Researcher: A phenylalanine lies among other nonpolar side chains on a helical face of CRISPR-associated protein Cas2, from the Terrabacteria group, with arginines and lysines around them. That face is the site for a 79-residue minibinder.

The target sequence is: MNKYVVSYDLNKEGQRYDLIIHFLKRLPIAIKVLESCWLVKTDKSIDELSDNINTILDSNDEYLVVKFDDFPYGFLHKETIQKINEEF

The starting binder is: GPAPEYMKINDNISAELSVEVDEPHDRLLLEFIVPDPTATEDDLKRFVAKMAGVFDQVLEYEIGPSEDGKGKALNIIVN

Co-folded model of the target and the binder:
């Protein structure tokens, strides 16, 4: 599976948050690492993943998808680090 | 309440979106109110297919008249 960082900045708190969160957490592996930043694993290509997110978000919303191969590192909650070690 | 949130059904048609999280079953209940009287059932079915390509599974959908009778209401349950 491909590994991605997905980060978003939505102009409105509300309905689009519920959509993007539900979409991301249903991917095969998904860990919310920051308030609006996720690490995910999926067989989707970056183009396919971006098309899905474009369907969910408003034209005024912003997001970033980065494919990565290395082990992610940071200063995070202990439970989050544990999930990363288990799944990535 | 919050201002209405709109989503494009296709290039020509927009719908007012309402989302309810069904916490006990871990599902989304989506309602799209399409006020445009020119919107067809096929337009909405194509949008359901698009939503099914985005989310893991569309469990159920229903198309009917909007409450004012002038447009359509699309209800979708997403797993």
């Amino acid at each position: 599976m491909n590994k991605y960082v997905v980060s978003y900045d939505l102009n409105k708190e509300g309905q689009r948050y519920d959509l993007i969160i539900h979409f991301l957490k249903r991917l095969p592996i998904a860990i919310k690492v920051l308030e609006s930043c996720w690490l995910v694993k999926t067989d989707k290509s970056i183009d396919e993943l971006s098309d899905n997110i474009n369907t969910i978000l408003d034209s005024n919303d912003e997001y970033l998808v980065v494919k990565f191969d290395d082990f992610p590192y940071g200063f995070l909650h202990k439970e989050t680090i544990q999930k990363i070690n288990e799944e990535f | 309440g919050p201002a209405p949130e709109y989503m494009k059904i296709n290039d020509n048609i927009s719908a007012e979106l309402s989302v309810e999280v069904d916490e006990p079953h871990d599902r989304l209940l989506l309602e799209f109110i399409v006020p445009d009287p020119t919107a067809t059932e096929d337009d909405l079915k194509r949008f359901v297919a698009k939503m099914a390509g985005v989310f893991d599974q569309v469990l159920e959908y229903e198309i009917g008249p909007s409450e004012d009778g002038k447009g359509k209401a699309l209800n979708i349950i997403v797993n």

How is each candidate judged?

Modeller: Against the reference, the best design so far. All structures and outcomes here come from prediction, and none reflects a measured affinity.

Researcher: What does P65->R do in the binder's fourth strand?

Modeller: It leaves predicted binding about the same. Neither proline nor arginine keeps a contact with the target, and the starting design remains the reference.

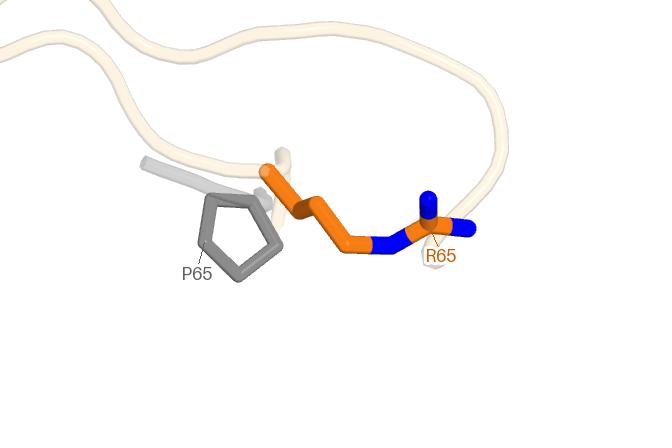
P65->R, with no target residue near enough to draw; close-ups show old side chains in gray, new ones in orange and target residues in blue. Dashes in these pictures mark polar contacts in a single prediction; the discussion ignores those that don't recur across predictions.

Researcher: And G71->Y, in a loop?

Modeller: The calculation is indifferent, so the mutation is not kept. Like glycine, the tyrosine makes no lasting contact, although binder D26 gains a backbone hydrogen bond to target R26.

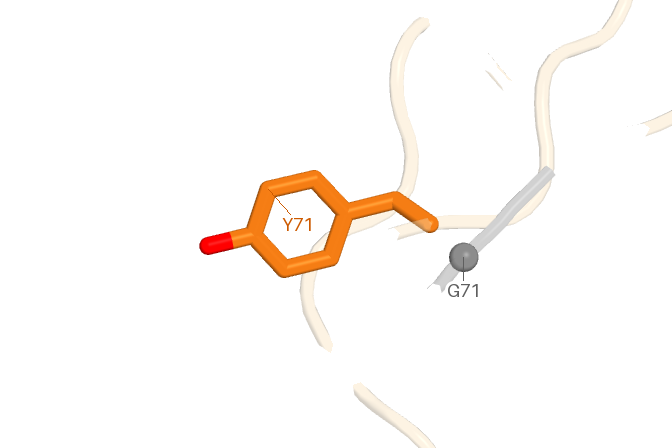
G71->Y, with no target residue within drawing range.

Researcher: What about V54->H in the helix, with N79->E at the C-terminus?

Modeller: That candidate is expected to hurt greatly. In the reference, V54 nestles against target F23, N52, T55 and I56, while N79 makes backbone hydrogen bonds to target H22 and R26. The mutated binder cannot be placed reliably. A larger, polar histidine may fit the valine's niche poorly, but either mutation could be responsible.

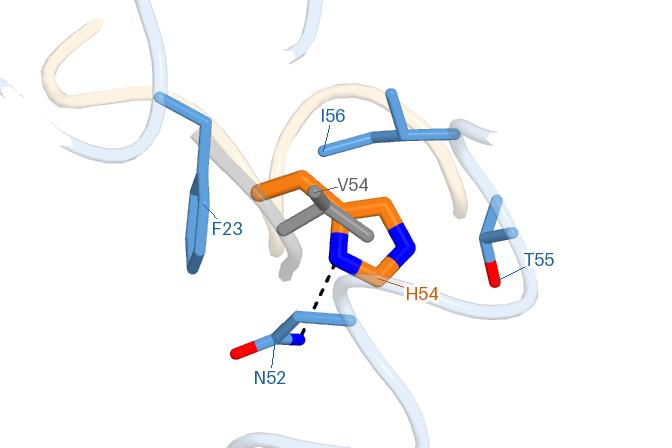
V54->H beside target F23, N52, T55 and I56.

Researcher: How do D26->S and L28->H fare in the third strand?

Modeller: They are strongly disfavored by the calculation. Binder D26 forms salt bridges with target K25 and R26, and binder L28 rests on target L19 and H22. With both replaced, no dependable binding arrangement emerges. The cause could be the lost charge, the lost aliphatic surface or both.

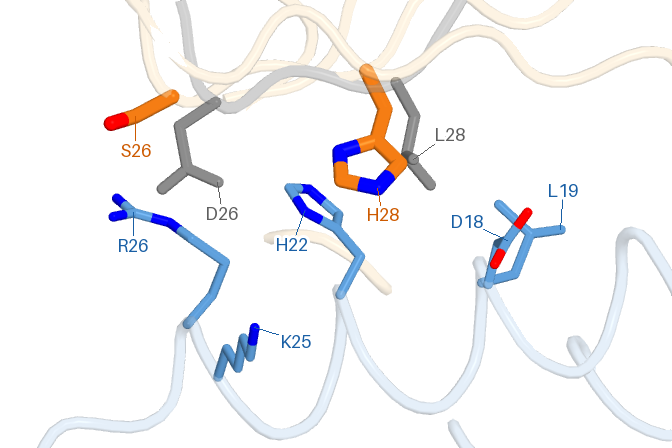
L28->H and D26->S with target D18, L19, H22, K25 and R26.

Researcher: Suppose the first strand takes E5->N and M7->E.

Modeller: The pair is predicted to diminish binding. Binder E5 lies against target Q15 and R16, hydrogen bonding to the former's backbone and forming a salt bridge with the latter. Binder M7 also leans on R16. Neither replacement holds a contact, and the binder shifts. Its Y6 loses a backbone bond to target R16, and its V19 and V21 leave target L19 and D18. New contacts, from binder N12 to the target N54 backbone and from binder L17 to R16, apparently do not compensate.

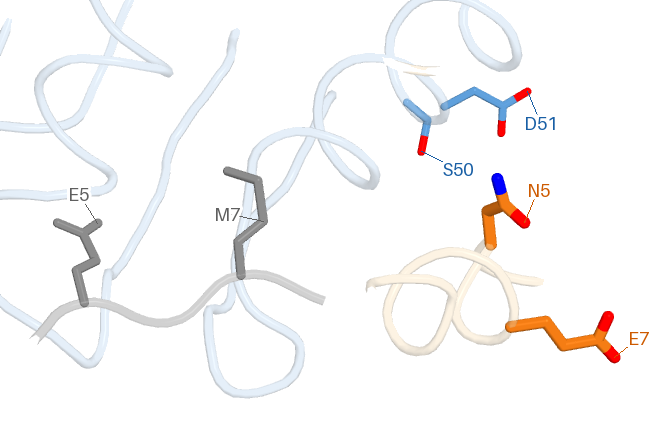
E5->N and M7->E, with the old binder overlaid on the new pose and target S50 and D51 drawn.

Researcher: What happens with V78->I in the fifth strand?

Modeller: It is expected to help, and this candidate becomes the reference. Both valine and isoleucine only graze target H22. Binder D26 gains a backbone hydrogen bond to target R26, but that also appears with G71->Y to no benefit, so the contacts do not really explain the gain.

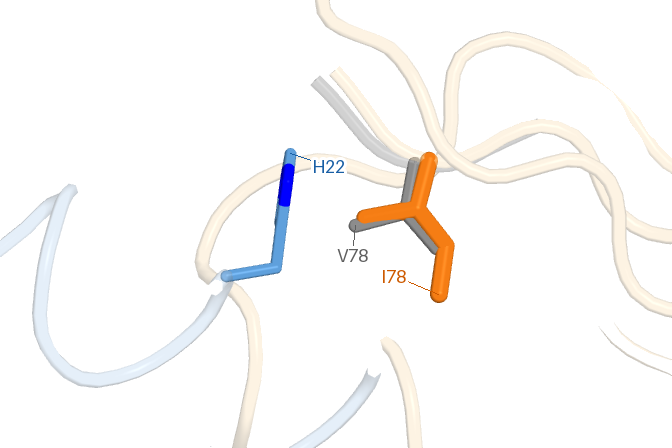
V78->I next to target H22.

Researcher: And R27->Y in the third strand, combined with V54->W?

Modeller: Together they are predicted to diminish binding sharply. Binder position 27 just brushes target H22 either way. Tryptophan at 54 keeps only target T55, giving up F23, N52 and I56, and binder K50 comes off T55. The ring is probably too bulky for the valine's place, though its effect is not isolated.

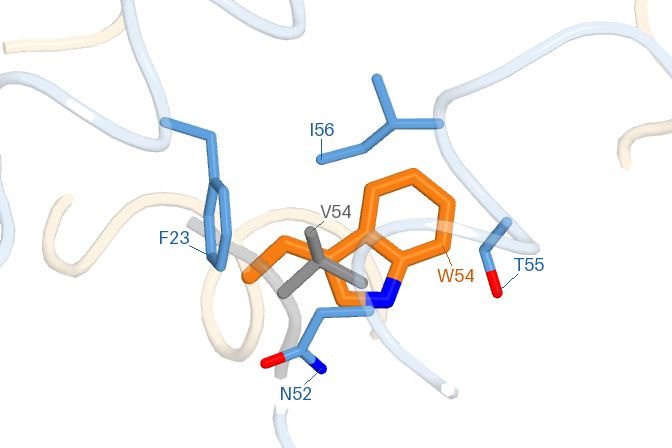
V54->W with target F23, N52, T55 and I56.

Researcher: What comes of L30->A, also in the third strand?

Modeller: Little change in binding is expected, and the reference keeps leucine. Alanine no longer reaches target L19. Binder E5 also trades its packing and salt bridge with target R16 for a hydrogen bond to that residue's backbone. The leucine's contact therefore seems dispensable.

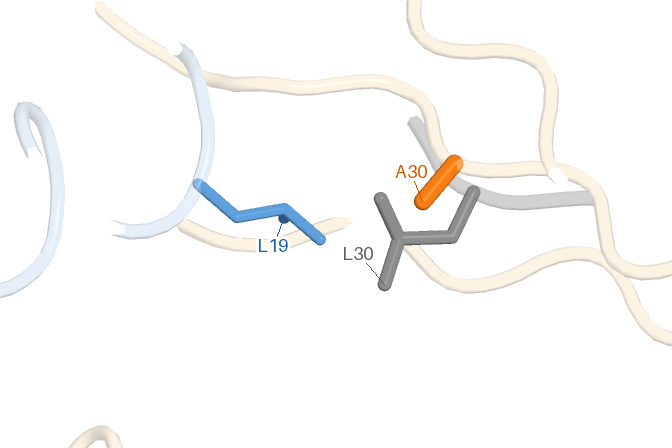
L30->A beside target L19.

Researcher: How about E5->D with the loop mutation P35->S?

Modeller: This candidate is favored by the calculation, and both mutations enter the reference. Aspartate retains the packing and salt bridge with target R16, while glutamate's contacts with target Q15 drop away. Binder position 35 has no persistent contact before or after. A shorter acid may meet the arginine more comfortably, but the credit cannot be divided.

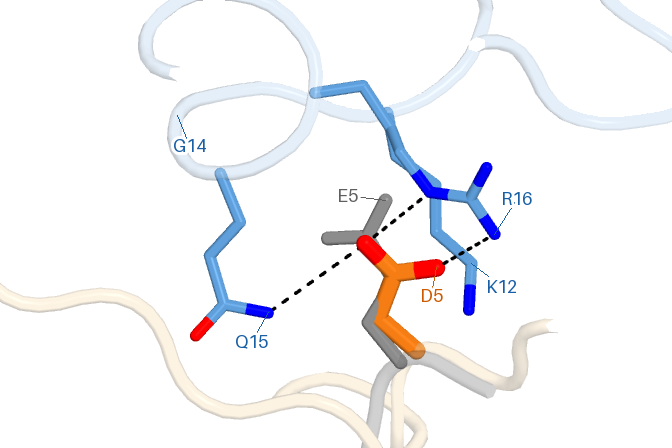
E5->D with target K12, G14, Q15 and R16.

Researcher: What is the prediction for L28->N with K50->S in the helix?

Modeller: They are expected to hurt badly. The reference sets L28 against target L19 and H22, and K50 against target T55, whereas the candidate has no trustworthy placement. Both candidates with a polar residue at binder position 28 behave this way, suggesting a need for nonpolar packing there, although each carries another mutation.

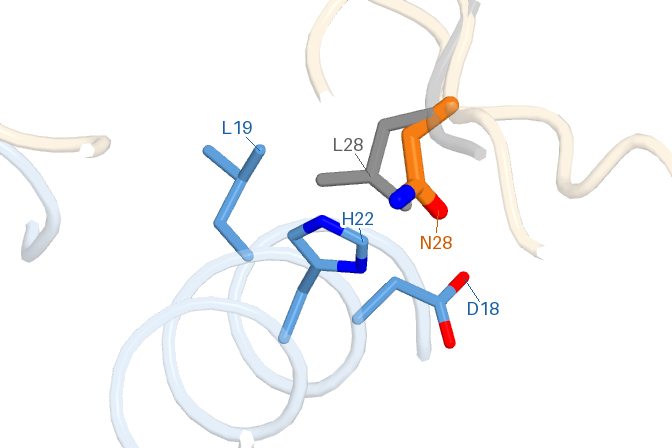
L28->N, overlaid on the earlier design's pose, with target D18, L19 and H22.

Researcher: Take A3->K in the N-terminal loop, with V54->E.

Modeller: The calculation disfavors that heavily. Binder position 3 has no stable contact as alanine or lysine. Glutamate at 54 lies against target N52 and T55 and hydrogen bonds to them, but loses F23 and I56. Polar bonds seem a poor substitute for that hydrophobic contact, though the lysine may contribute too.

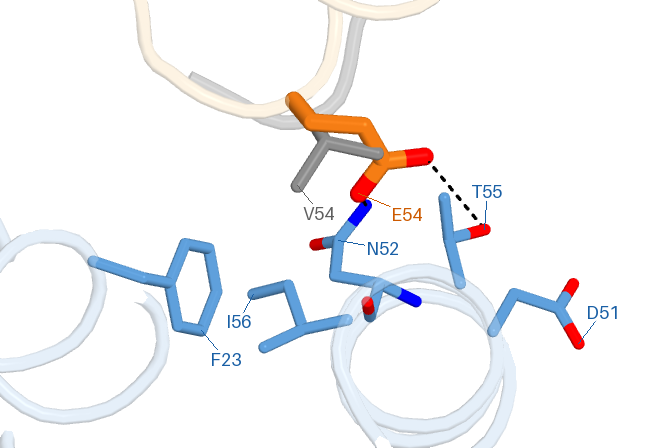
V54->E among target F23, D51, N52, T55 and I56.

Researcher: And N12->G, in a binder loop?

Modeller: Predicted binding hardly moves. Neither residue engages the target consistently, so there is little to gain or lose, and the reference stands.

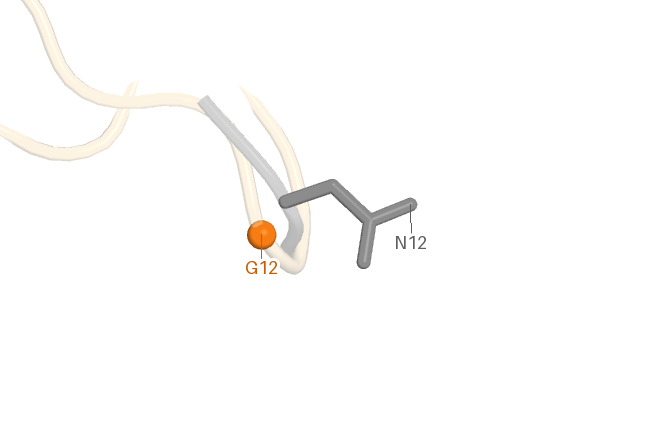
N12->G, with no target residue close enough to show.

Researcher: What does F55->D do in the helix?

Modeller: It is predicted to diminish binding severely. Binder F55 spreads across target L19, H22, F23 and I56, while aspartate merely skims H22. This mutation comes alone, so the loss belongs to it. A small charged group presumably cannot cover that largely nonpolar patch, and is costly to remove from water.

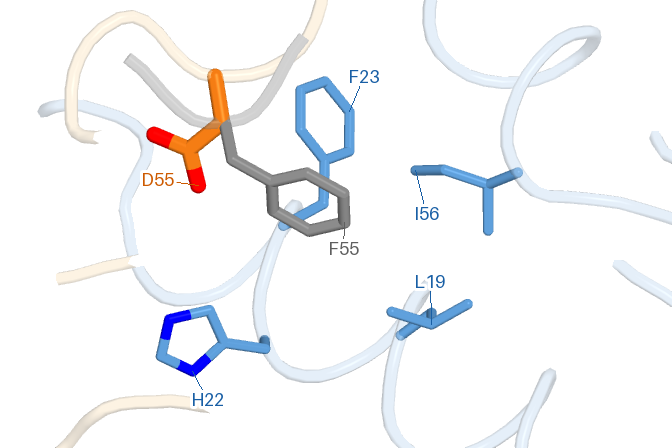
F55->D facing target L19, H22, F23 and I56.

Researcher: What about A3->E together with P65->R?

Modeller: The pair is predicted to boost binding, and both are carried forward. Binder E3 lightly touches target K12, while R65 still has no settled contact. Elsewhere, binder D56 gains a salt bridge to target K44, binder D26 loses its bridge to target K25, and binder F55 slips off target L19. P65->R alone is neutral in the starting design, which hints that an acid near K12 matters, but A3->E is not tested alone.

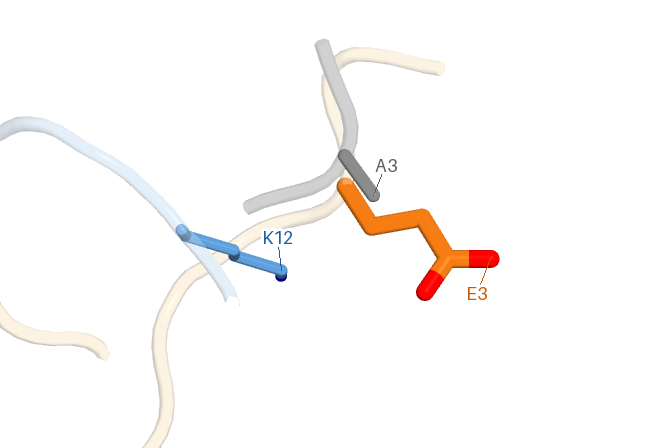
A3->E near target K12.

Researcher: How does D5->L compare with that reference?

Modeller: It is expected to hurt a great deal. Here D5 hydrogen bonds to target Q15 and has both packing and a salt bridge with R16, despite the like charge of target D58 nearby. Leucine lies against Q15 and R16 but can form neither polar link. Binder M7 moves from R16 to target I56, binder L17 loses a backbone bond to Q15, and the bridge to target K44 goes. Salt bridges from binder E3 and D26 to target K12 and K25 do not make up for it. The acid likely helps hold this strand in position.

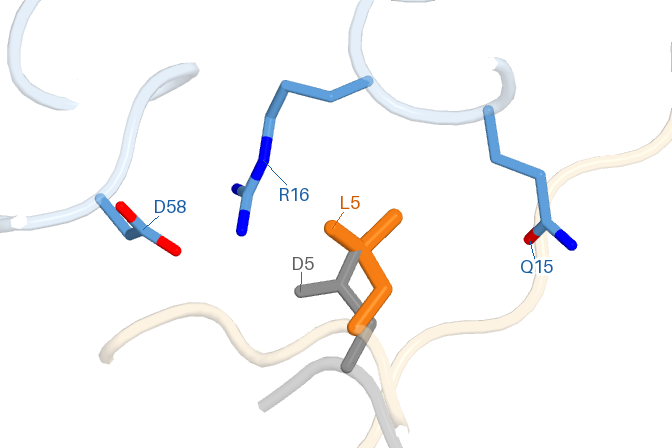
D5->L with target Q15, R16 and D58.

Researcher: And Q57->M, in the loop after the helix?

Modeller: The calculation has no real preference, so glutamine stays. It has no regular target contact, and methionine only grazes target R26. Binder I78 adds a backbone hydrogen bond to target H22 without evident benefit.

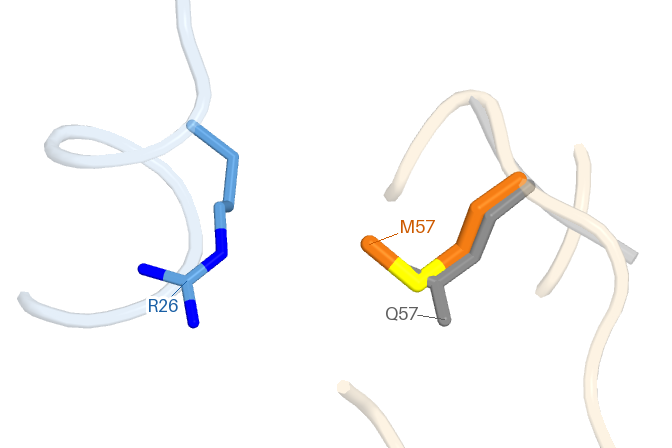
Q57->M near target R26.

Researcher: What follows from the loop mutations D56->T and N79->T?

Modeller: They are disfavored by the calculation. Threonine at 56 gives up the salt bridge to target K44 and scarcely reaches target R26. Threonine at 79 keeps the backbone bond to target H22 but not the one to R26. Binder F55 regains target L19, yet one or both polar losses seem to weigh more.

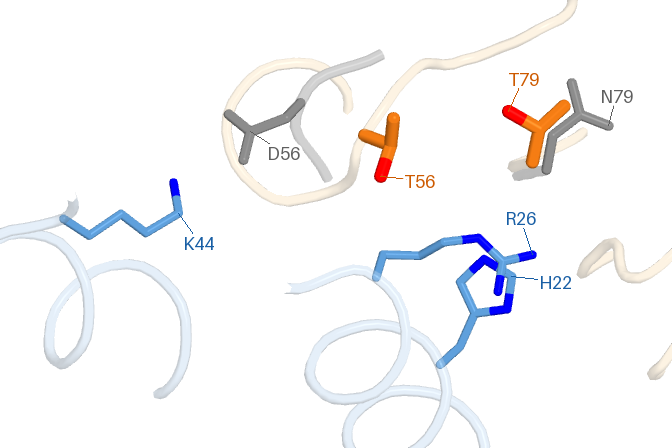
N79->T and D56->T with target H22, R26 and K44.

Researcher: Consider L17->D in the second strand, with D56->W.

Modeller: That combination is predicted to diminish binding drastically. In the reference, L17 has a backbone hydrogen bond to target Q15, and D56 pairs with target K44. The candidate's position is too uncertain to assign contacts. Aspartate tends to suit strands poorly, and tryptophan cannot form a salt bridge, so either could be at fault.

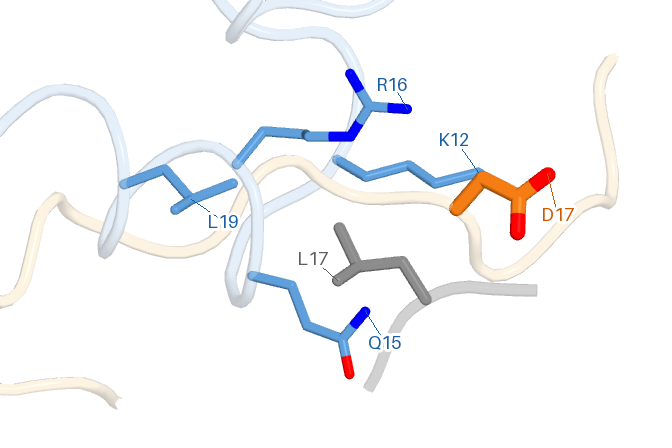
L17->D, superposed on the earlier design's pose, with target K12, Q15, R16 and L19.

Researcher: And V21->N, further along that strand?

Modeller: It is expected to hurt. Valine sits against target D18, which asparagine hardly meets. Binder D56 also loses its bridge to target K44, while binder F55 recovers target L19. The branched valine plausibly supports both the strand and its packing better.

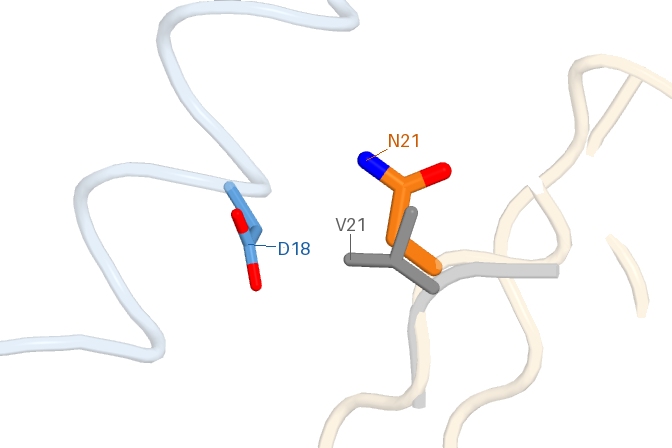
V21->N beside target D18.

Researcher: Which design is best overall?

Modeller: The one carrying A3->E, E5->D, P35->S, P65->R and V78->I. It is strongly favored over the start by the calculation, and its interface is predicted with confidence.

Its sequence is: GPEPDYMKINDNISAELSVEVDEPHDRLLLEFIVSDPTATEDDLKRFVAKMAGVFDQVLEYEIGRSEDGKGKALNIIIN

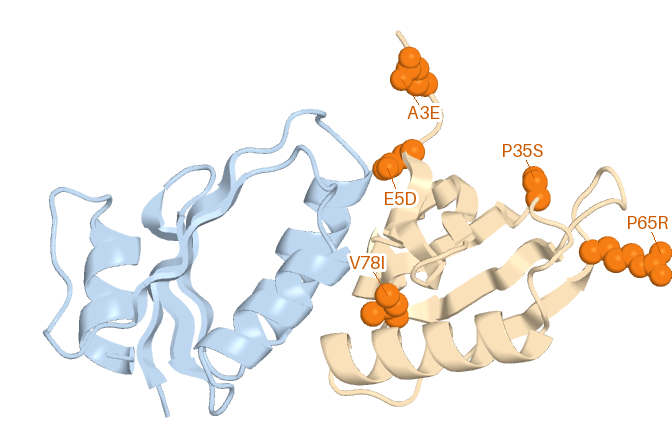
The whole final complex, with the target pale blue, the binder pale orange and side chains that differ from the start as orange spheres.

Researcher: So what does this target want from a binder?

Modeller: The predictions favor a hydrophobic center: a compact valine at binder position 54 against target F23, N52, T55 and I56, a phenylalanine at 55 against target H22 and F23, and a leucine at 28 against target D18, L19 and H22. The evidence is cleanest for 55, since 28 and 54 change only alongside other mutations. Valine is also preferred at 21, whereas 30 tolerates alanine.

Around that center, they favor acids facing the target's basic residues, especially binder D5 at target R16 and, less certainly, binder D26 and D56 at target R26 and K44. Backbone hydrogen bonds complete the modelled interface, from binder Y6, L17 and V19 to the target's Q15 and R16 segment, and from binder N79 to target H22 and R26.

The predictions argue against charged or polar residues in the center, extra bulk at 54 and removing the acid at 5.